# A nanobody against enterobactin synthase component D

Our target was enterobactin synthase component D, a bacterial enzyme that helps make the iron scavenger enterobactin. The site was a patch of helices and loops, with hydrophobic side chains bordered by charged and polar ones.

Target sequence: MQIDSPIPRNPDTREPLWPDGVVGSITHSGKWAVAVVASVSEIAAIGIDVEQIKRSINPGIARLVCTEDETAWLESLDSAQADLGLKAIFSAKESIYKCLFPRCRVPLTFQDATIALLPDWNGFHFQLHCLCPPLIIEQEARLEGVLRLSRQTILSGVFIKSMKSTG

Starting nanobody: QVQLVESGGGLVQAGGSLRLSCAASGSIAGFFARGWYRQAPGKQRELVAAILRNGRLYYADSVKGRFTLSRDNAKNTVYLQMNSLKPEDTAVYYCNVWLRDDYWGQGTQVTVSS

A model of the two together, with the target as the first chain:
């Protein structure tokens, strides 16, 4: 194999083209950029997302992003927490999309998932309302993700562990 | 850098039709949604119709069945066909592209007389 070279991108979708045996995800927002890579022997798929907490949200975003259950939950929060919760839900859904899209090519929308944040906001569970992607079934994946809040950013991630090597 | 140019507004009698256009210059690859908002005097701007990155369409309940959102990818343009217009549709209509940043057009006036 040749020495170190830049990661190519699919010219149509712009997604990274990882070397054989590697999975990864790249995200950026404002001045932040984050990348993650893993061996396919351990991780079958991964998606990450970073969002800026102070970024303005236009008034229609919640209707595009949130399911009825998520909207009800956001309405139970004060305005500052509701704004943060909306961004966390959006970020979680982006991580799910990035994790599942490269393998499944399913046209997922924001409405195809419902996010439930854990009480400490350090993680989430989710439901899928579309056909279950084959990857979820094949790896017996748990429908969960991680969330990390700082003063300036929300970082989310979803990964699917590989179940191979038992055979 | 994205710029949006709206056209097609105007004055029309109730029951009439208008077609709004929004052409985008610059790259909008990776957009989350694009579409139309409107703002009547003294009211908050509201989402009217949007197309999501996967092609699914959203319409506000007040316009379902009367308005149709479509696009021409070759011209990087979205259209809002507005039929059976009512006086309560009177507003400034704004084109929007939700990318990492929000991009807005300058707005186009639609006035529906009774």
């Amino acid at each position: 194999m040749q020495i170190d070279s830049p990661i190519p991108r699919n010219p149509d979708t712009r997604e990274p083209l990882w070397p054989d045996g590697v999975v990864g995800s790249i995200t950026h927002s404002g001045k932040w950029a984050v990348a993650v890579v893993a061996s396919v022997s351990e991780i079958a798929a991964i998606g990450i997302d970073v969002e800026q907490i102070k970024r303005s949200i236009n008034p229609g975003i919640a209707r595009l992003v949130c399911t009825e259950d998520e909207t009800a939950w956001l309405e139970s929060l004060d305005s500052a927490q509701a704004d943060l919760g909306l961004k966390a839900i959006f970020s979680a859904k982006e991580s799910i999309y990035k994790c599942l899209f490269p393998r499944c090519r399913v046209p997922l929308t924001f409405q195809d998932a419902t996010i439930a944040l854990l009480p400490d906001w350090n993680g989430f569970h989710f439901q899928l309302h579309c056909l279950c992607p084959p990857l979820i079934i094949e790896q017996e994946a748990r429908l969960e993700g991680v969330l990390r809040l700082s003063r300036q950013t929300i970082l989310s991630g979803v990964f699917i562990k590989s179940m191979k090597s038992t055979g | 850098q994205v710029q949006l140019v709206e056209s097609g507004g105007g004055l029309v009698q109730a029951g009439g039709s208008l077609r709004l256009s929004c052409a985008a210059s610059g790259s909008i690859a990776g957009f989350f949604a694009r579409g139309w908002y409107r703002q009547a005097p003294g009211k908050q701007r509201e989402l009217v119709a949007a197309i999501l990155r996967n092609g699914r369409l959203y319409y506000a309940d007040s316009v379902k069945g009367r308005f149709t959102l479509s696009r021409d990818n070759a011209k990087n343009t979205v259209y809002l066909q507005m039929n059976s217009l009512k006086p309560e549709d009177t507003a400034v209509y704004y084109c929007n592209v939700w990318l990492r940043d929000d991009y807005w057009g300058q707005g186009t006036q639609v006035t529906v007389s009774s």

Nothing here was measured at the bench: the structures were computed, and each outcome reflects a model's judgment of the predicted interface. Numbering runs sequentially along each chain, without an antibody scheme. All mutations were in the nanobody, each round building on the running best.

## Round 1: R56G and D101N

We began with two loops. R56, in CDR2, hydrogen-bonded to the target's T109 and formed a salt bridge with its D112, while D101, in CDR3, grazed the target's R55.

The variant scored below the start, with no reliable pose. Losing either charge might have mattered.

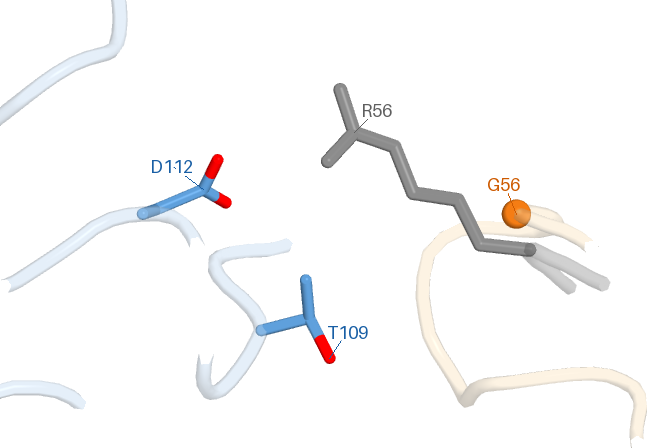
R56G beside target T109 and D112, with the old side chain gray, the new residue orange and target residues blue. The close-ups each come from a single predicted structure, whose polar contacts are dashed; the text counts only contacts that most of the models share.

## Round 2: N54F and D102E

N54, in CDR2, lay against the target's P107 and T109 and hydrogen-bonded to its L108 backbone. D102, in CDR3, hydrogen-bonded to the target's N58.

This pair scored above the start and became the running best. F54 packed against target Y97, P107, L108 and T109, while E102 kept the hydrogen bond and reached target I61. Broader packing plausibly helped, though neither mutation could claim the credit alone.

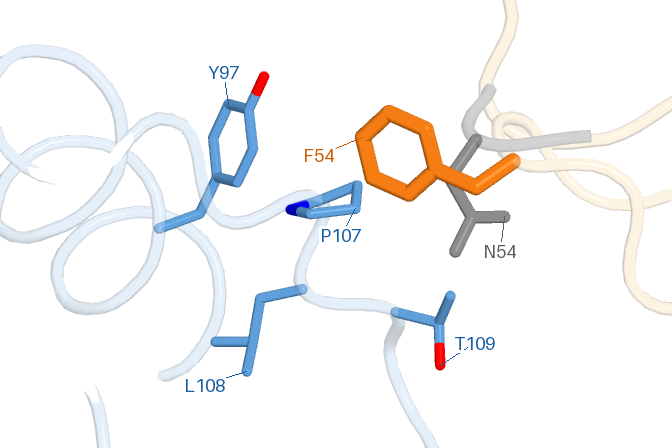
N54F with target Y97, P107, L108 and T109.

## Round 3: R53Y and F54V

In CDR2, R53 formed a salt bridge with the target's E94, and F54 covered the patch around its P107.

The result fell far below the running best, and the model could not place it confidently. The lost charge, the lost ring or both may have been responsible.

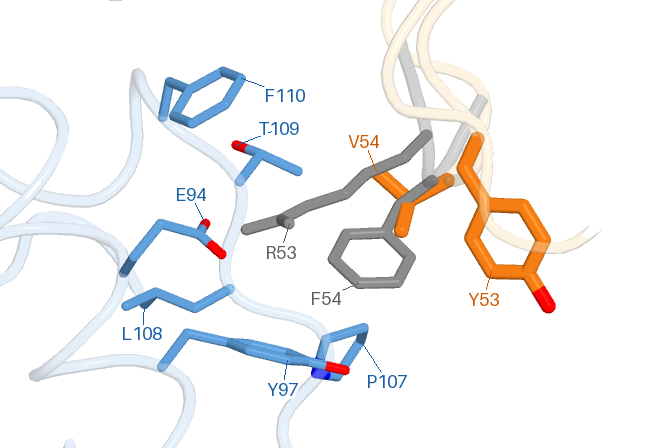
R53Y and F54V laid onto the earlier pose, near target E94, Y97 and P107.

## Round 4: F54A and R56K

Here alanine replaced the ring on that same patch, and lysine replaced the arginine paired with the target's D112.

The variant scored about level with the running best, which stayed. A54 only brushed the patch, K56 rested on target T109, and the binder's L52 regained a contact with target L64. Apparently neither the ring nor that salt bridge was indispensable.

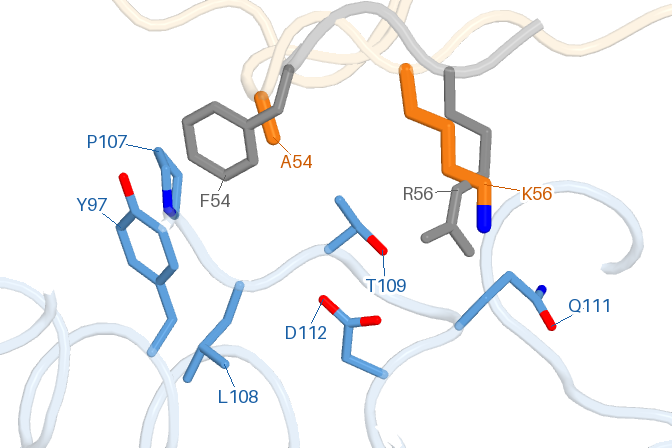
F54A and R56K near target P107, T109 and D112.

## Round 5: L52S

L52, in CDR2, made only glancing contact with the target's L64 and F110.

Serine scored far below the running best and left the pose uncertain. Such light contacts did not explain so large a drop.

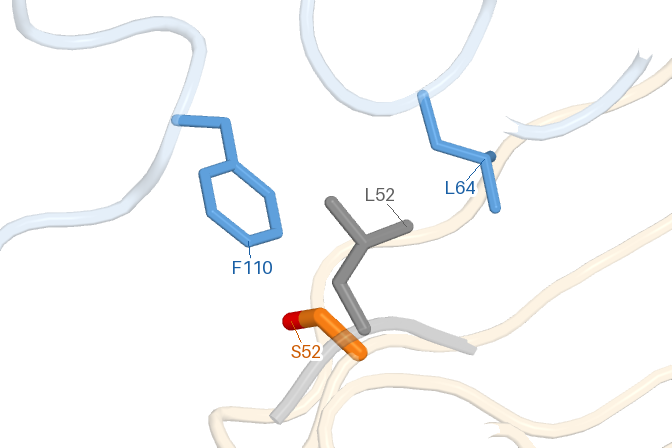
L52S laid onto the earlier pose, beside target L64 and F110.

## Round 6: E102R

E102 hydrogen-bonded to the target's N58 and leaned on its I61.

Reversing the charge put the design far below the running best, without a dependable pose. A bulky, positive side chain probably suited this spot less than an acid did.

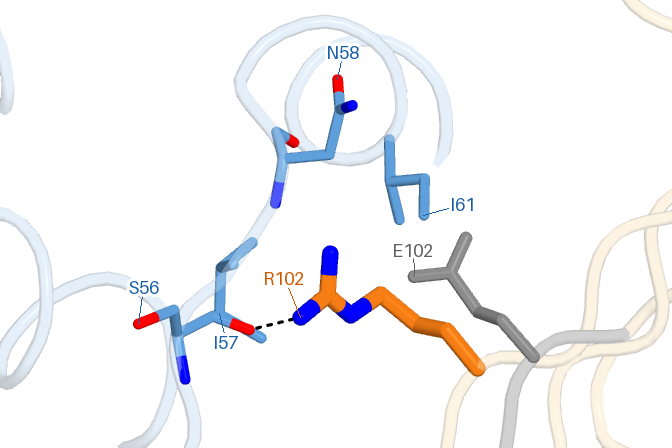
E102R near target N58 and I61.

## Round 7: R56S and Y58L

R56 paired with the target's D112. Y58, also in CDR2, hydrogen-bonded to the target's R63 and packed against its L64.

Together, the mutations scored far below the running best, and no convincing pose emerged. Leucine could not offer tyrosine's hydrogen bond, but serine may have shared the blame.

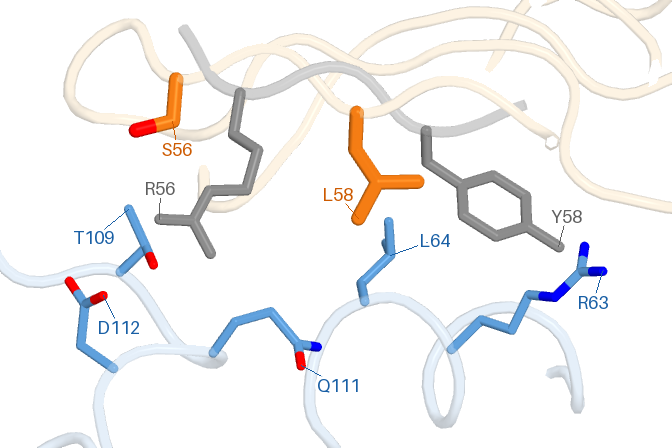
R56S and Y58L with target R63, L64 and D112.

## Round 8: R53E and F54Y

We returned to R53, partner of the target's E94, and F54, which lay across its Y97 and P107.

This variant scored below the running best. It bound in a different predicted pose, with E53 bridging to target K98 and Y54 among target residues including P16, Y97 and F101. Repulsion between E53 and target E94 may have driven the move.

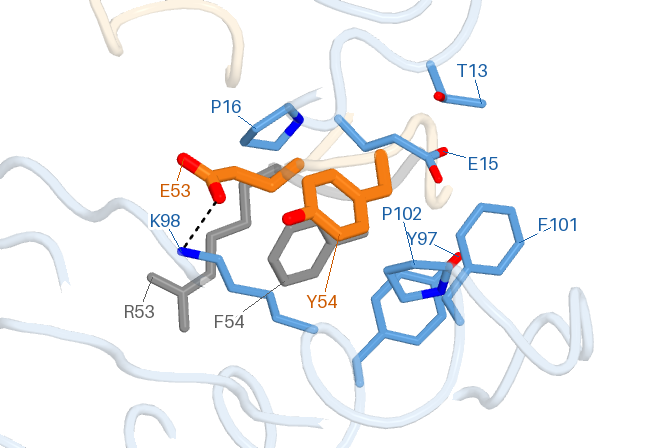
R53E and F54Y near target P16, Y97, K98 and F101, with the old binder laid onto the new pose.

## Round 9: W98L and E102Q

W98, in CDR3, sat against the target's I61, V65, F90 and F110, while E102 held its N58.

The design landed far below the running best and lacked a trustworthy pose. Leucine may have underfilled that hydrophobic surface, although the acid at 102 was lost too.

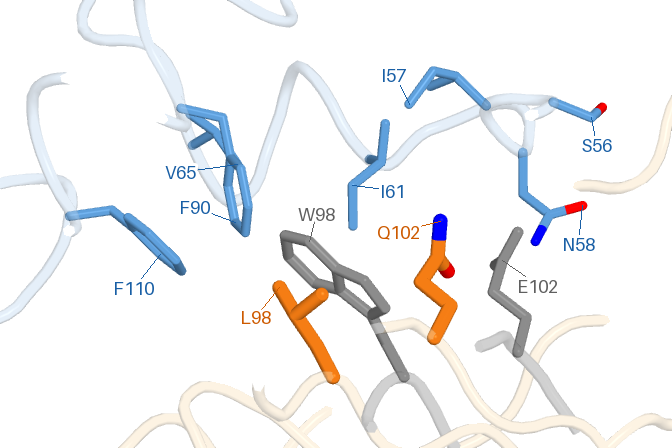
W98L and E102Q with target N58, I61, V65, F90 and F110.

## Round 10: F32V and R53Y

F32, in CDR1, packed against the target's F90, E94 and F110, and R53 bridged to that same glutamate.

The pair scored far below the running best, its placement unresolved. Either loss could have done it, though all three variants lacking R53 had now fallen short.

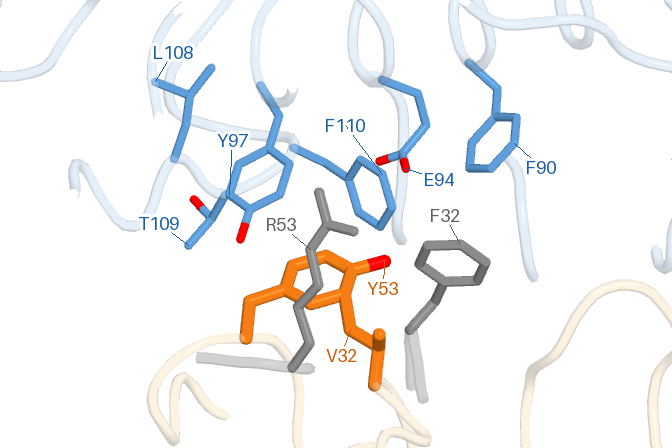
F32V and R53Y laid onto the earlier pose, near target F90, E94 and F110.

## Round 11: R56Q and W98I

R56 was paired with the target's D112, and W98 spanned its I61, V65, F90 and F110.

Far below the running best was where this one scored, with no settled pose. As in round 9, a smaller side chain may have covered too little surface, but W98 was never changed alone.

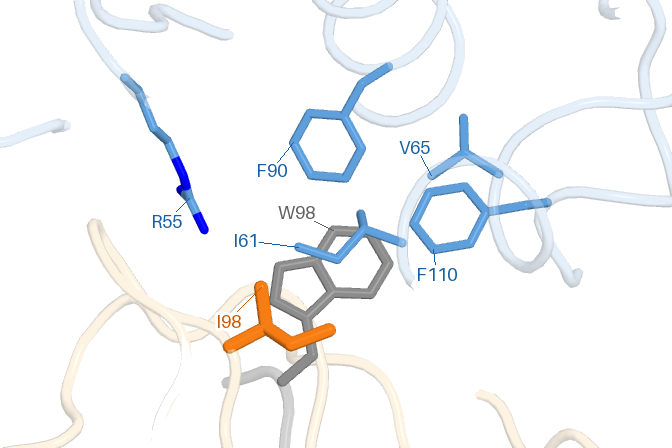
W98I with target I61, V65, F90 and F110.

## Round 12: F32H

This mutation changed only the ring that lay against the target's F90, E94 and F110.

Histidine scored far below the running best. It still touched both target phenylalanines but no longer E94, and the binder's R100 gained a hydrogen bond to target H28. A smaller, more polar ring probably fitted these aromatic neighbors less well.

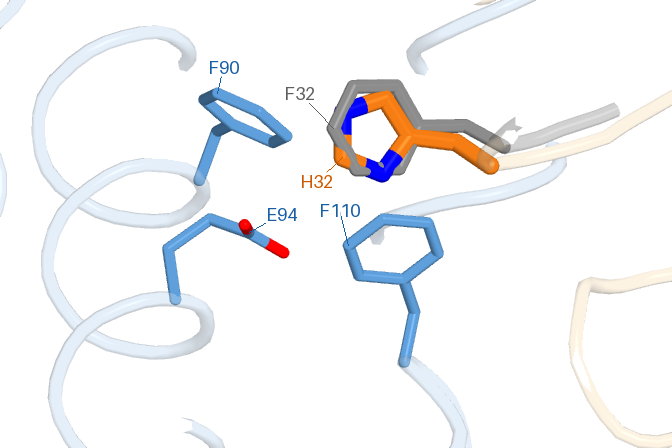
F32H with target F90, E94 and F110.

## Round 13: F32Y and R100G

F32 had those same neighbors. R100, in CDR3, hydrogen-bonded to the target's H28 backbone and, through its own backbone, to the target's R55.

The combination scored above the running best and replaced it. Y32 preserved the ring's contacts, while G100 only skimmed target R55. Removing a positive charge near that arginine may have helped, but the two effects were not separated.

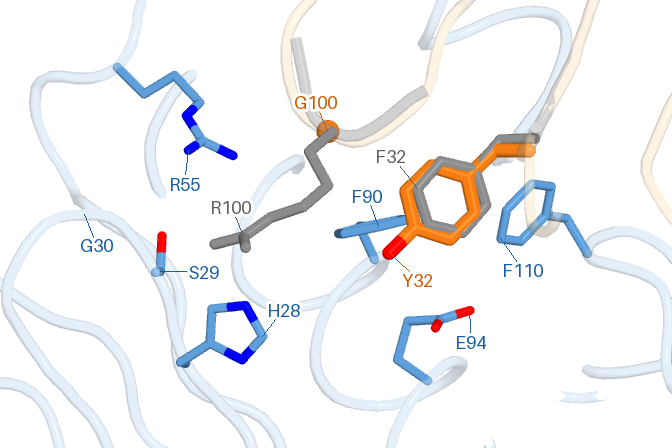
F32Y and R100G with target H28, R55, F90, E94 and F110.

## Round 14: L52E

By now, L52 packed against the target's F110.

Glutamate scored above the running best and was carried forward. E52 lightly touched target L64, T109 and F110, and the binder's R56 traded its bonds to target T109 and D112 for packing against Q111. These contacts did not explain why glutamate helped where serine had hurt.

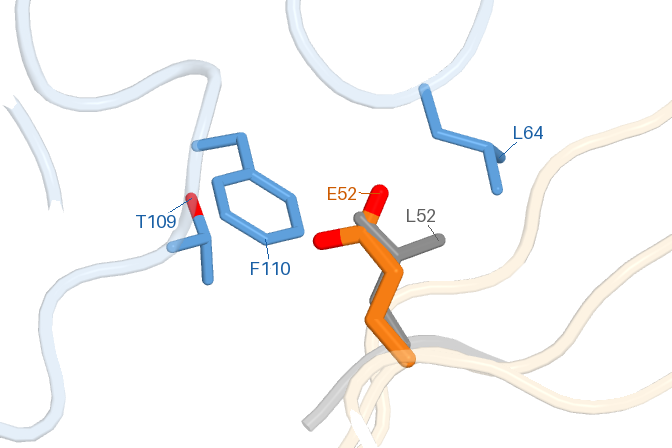
L52E with target L64, T109 and F110.

## Round 15: E52P and F54K

E52 sat lightly on the target's L64, T109 and F110, and F54 lay against its Y97, P107 and L108.

The variant scored far below the running best, and its pose was unreliable. Proline may have distorted CDR2, or lysine may have been unwelcome on a largely nonpolar patch.

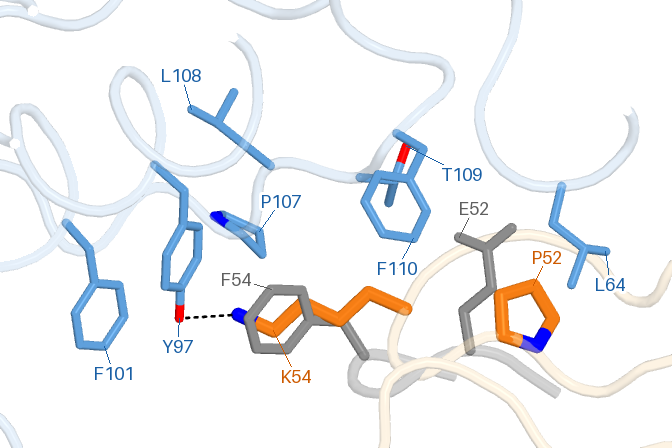
E52P and F54K near target L64, Y97, P107 and F110.

## The resulting design

The best design came from round 14 and carried F32Y, L52E, N54F, R100G and D102E. It scored far above the start, with a confidently predicted interface.

Its sequence: QVQLVESGGGLVQAGGSLRLSCAASGSIAGFYARGWYRQAPGKQRELVAAIERFGRLYYADSVKGRFTLSRDNAKNTVYLQMNSLKPEDTAVYYCNVWLGDEYWGQGTQVTVSS

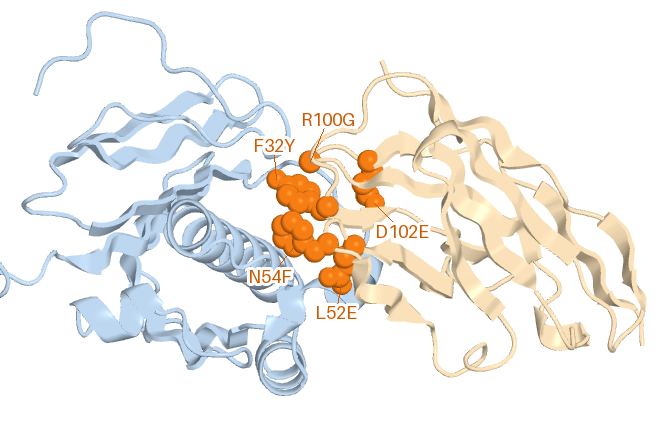
The final complex, with the target pale blue, the binder pale orange and side chains that differ from the start as orange spheres.

## What this target wants

The predictions favored large aromatics at the center: binder W98 against target I61, V65, F90 and F110, and phenylalanine or tyrosine at binder position 32 against the two target phenylalanines. Around them, they favored R53 facing target E94, Y58 on target R63 and L64, and an acid at 102 beside target N58. Much of this evidence came from paired mutations.

Elsewhere in the binder there was more latitude. Position 54 accepted phenylalanine or, alongside K56, alanine. Position 56 did well with arginine or lysine, without needing a salt bridge. Glutamate was preferred at 52, and glycine at 100 worked alongside Y32.

The clearest things to avoid, each tested alone, were histidine at 32, serine at 52 and arginine at 102. Less directly, the predictions also argued against shrinking W98 or giving up R53.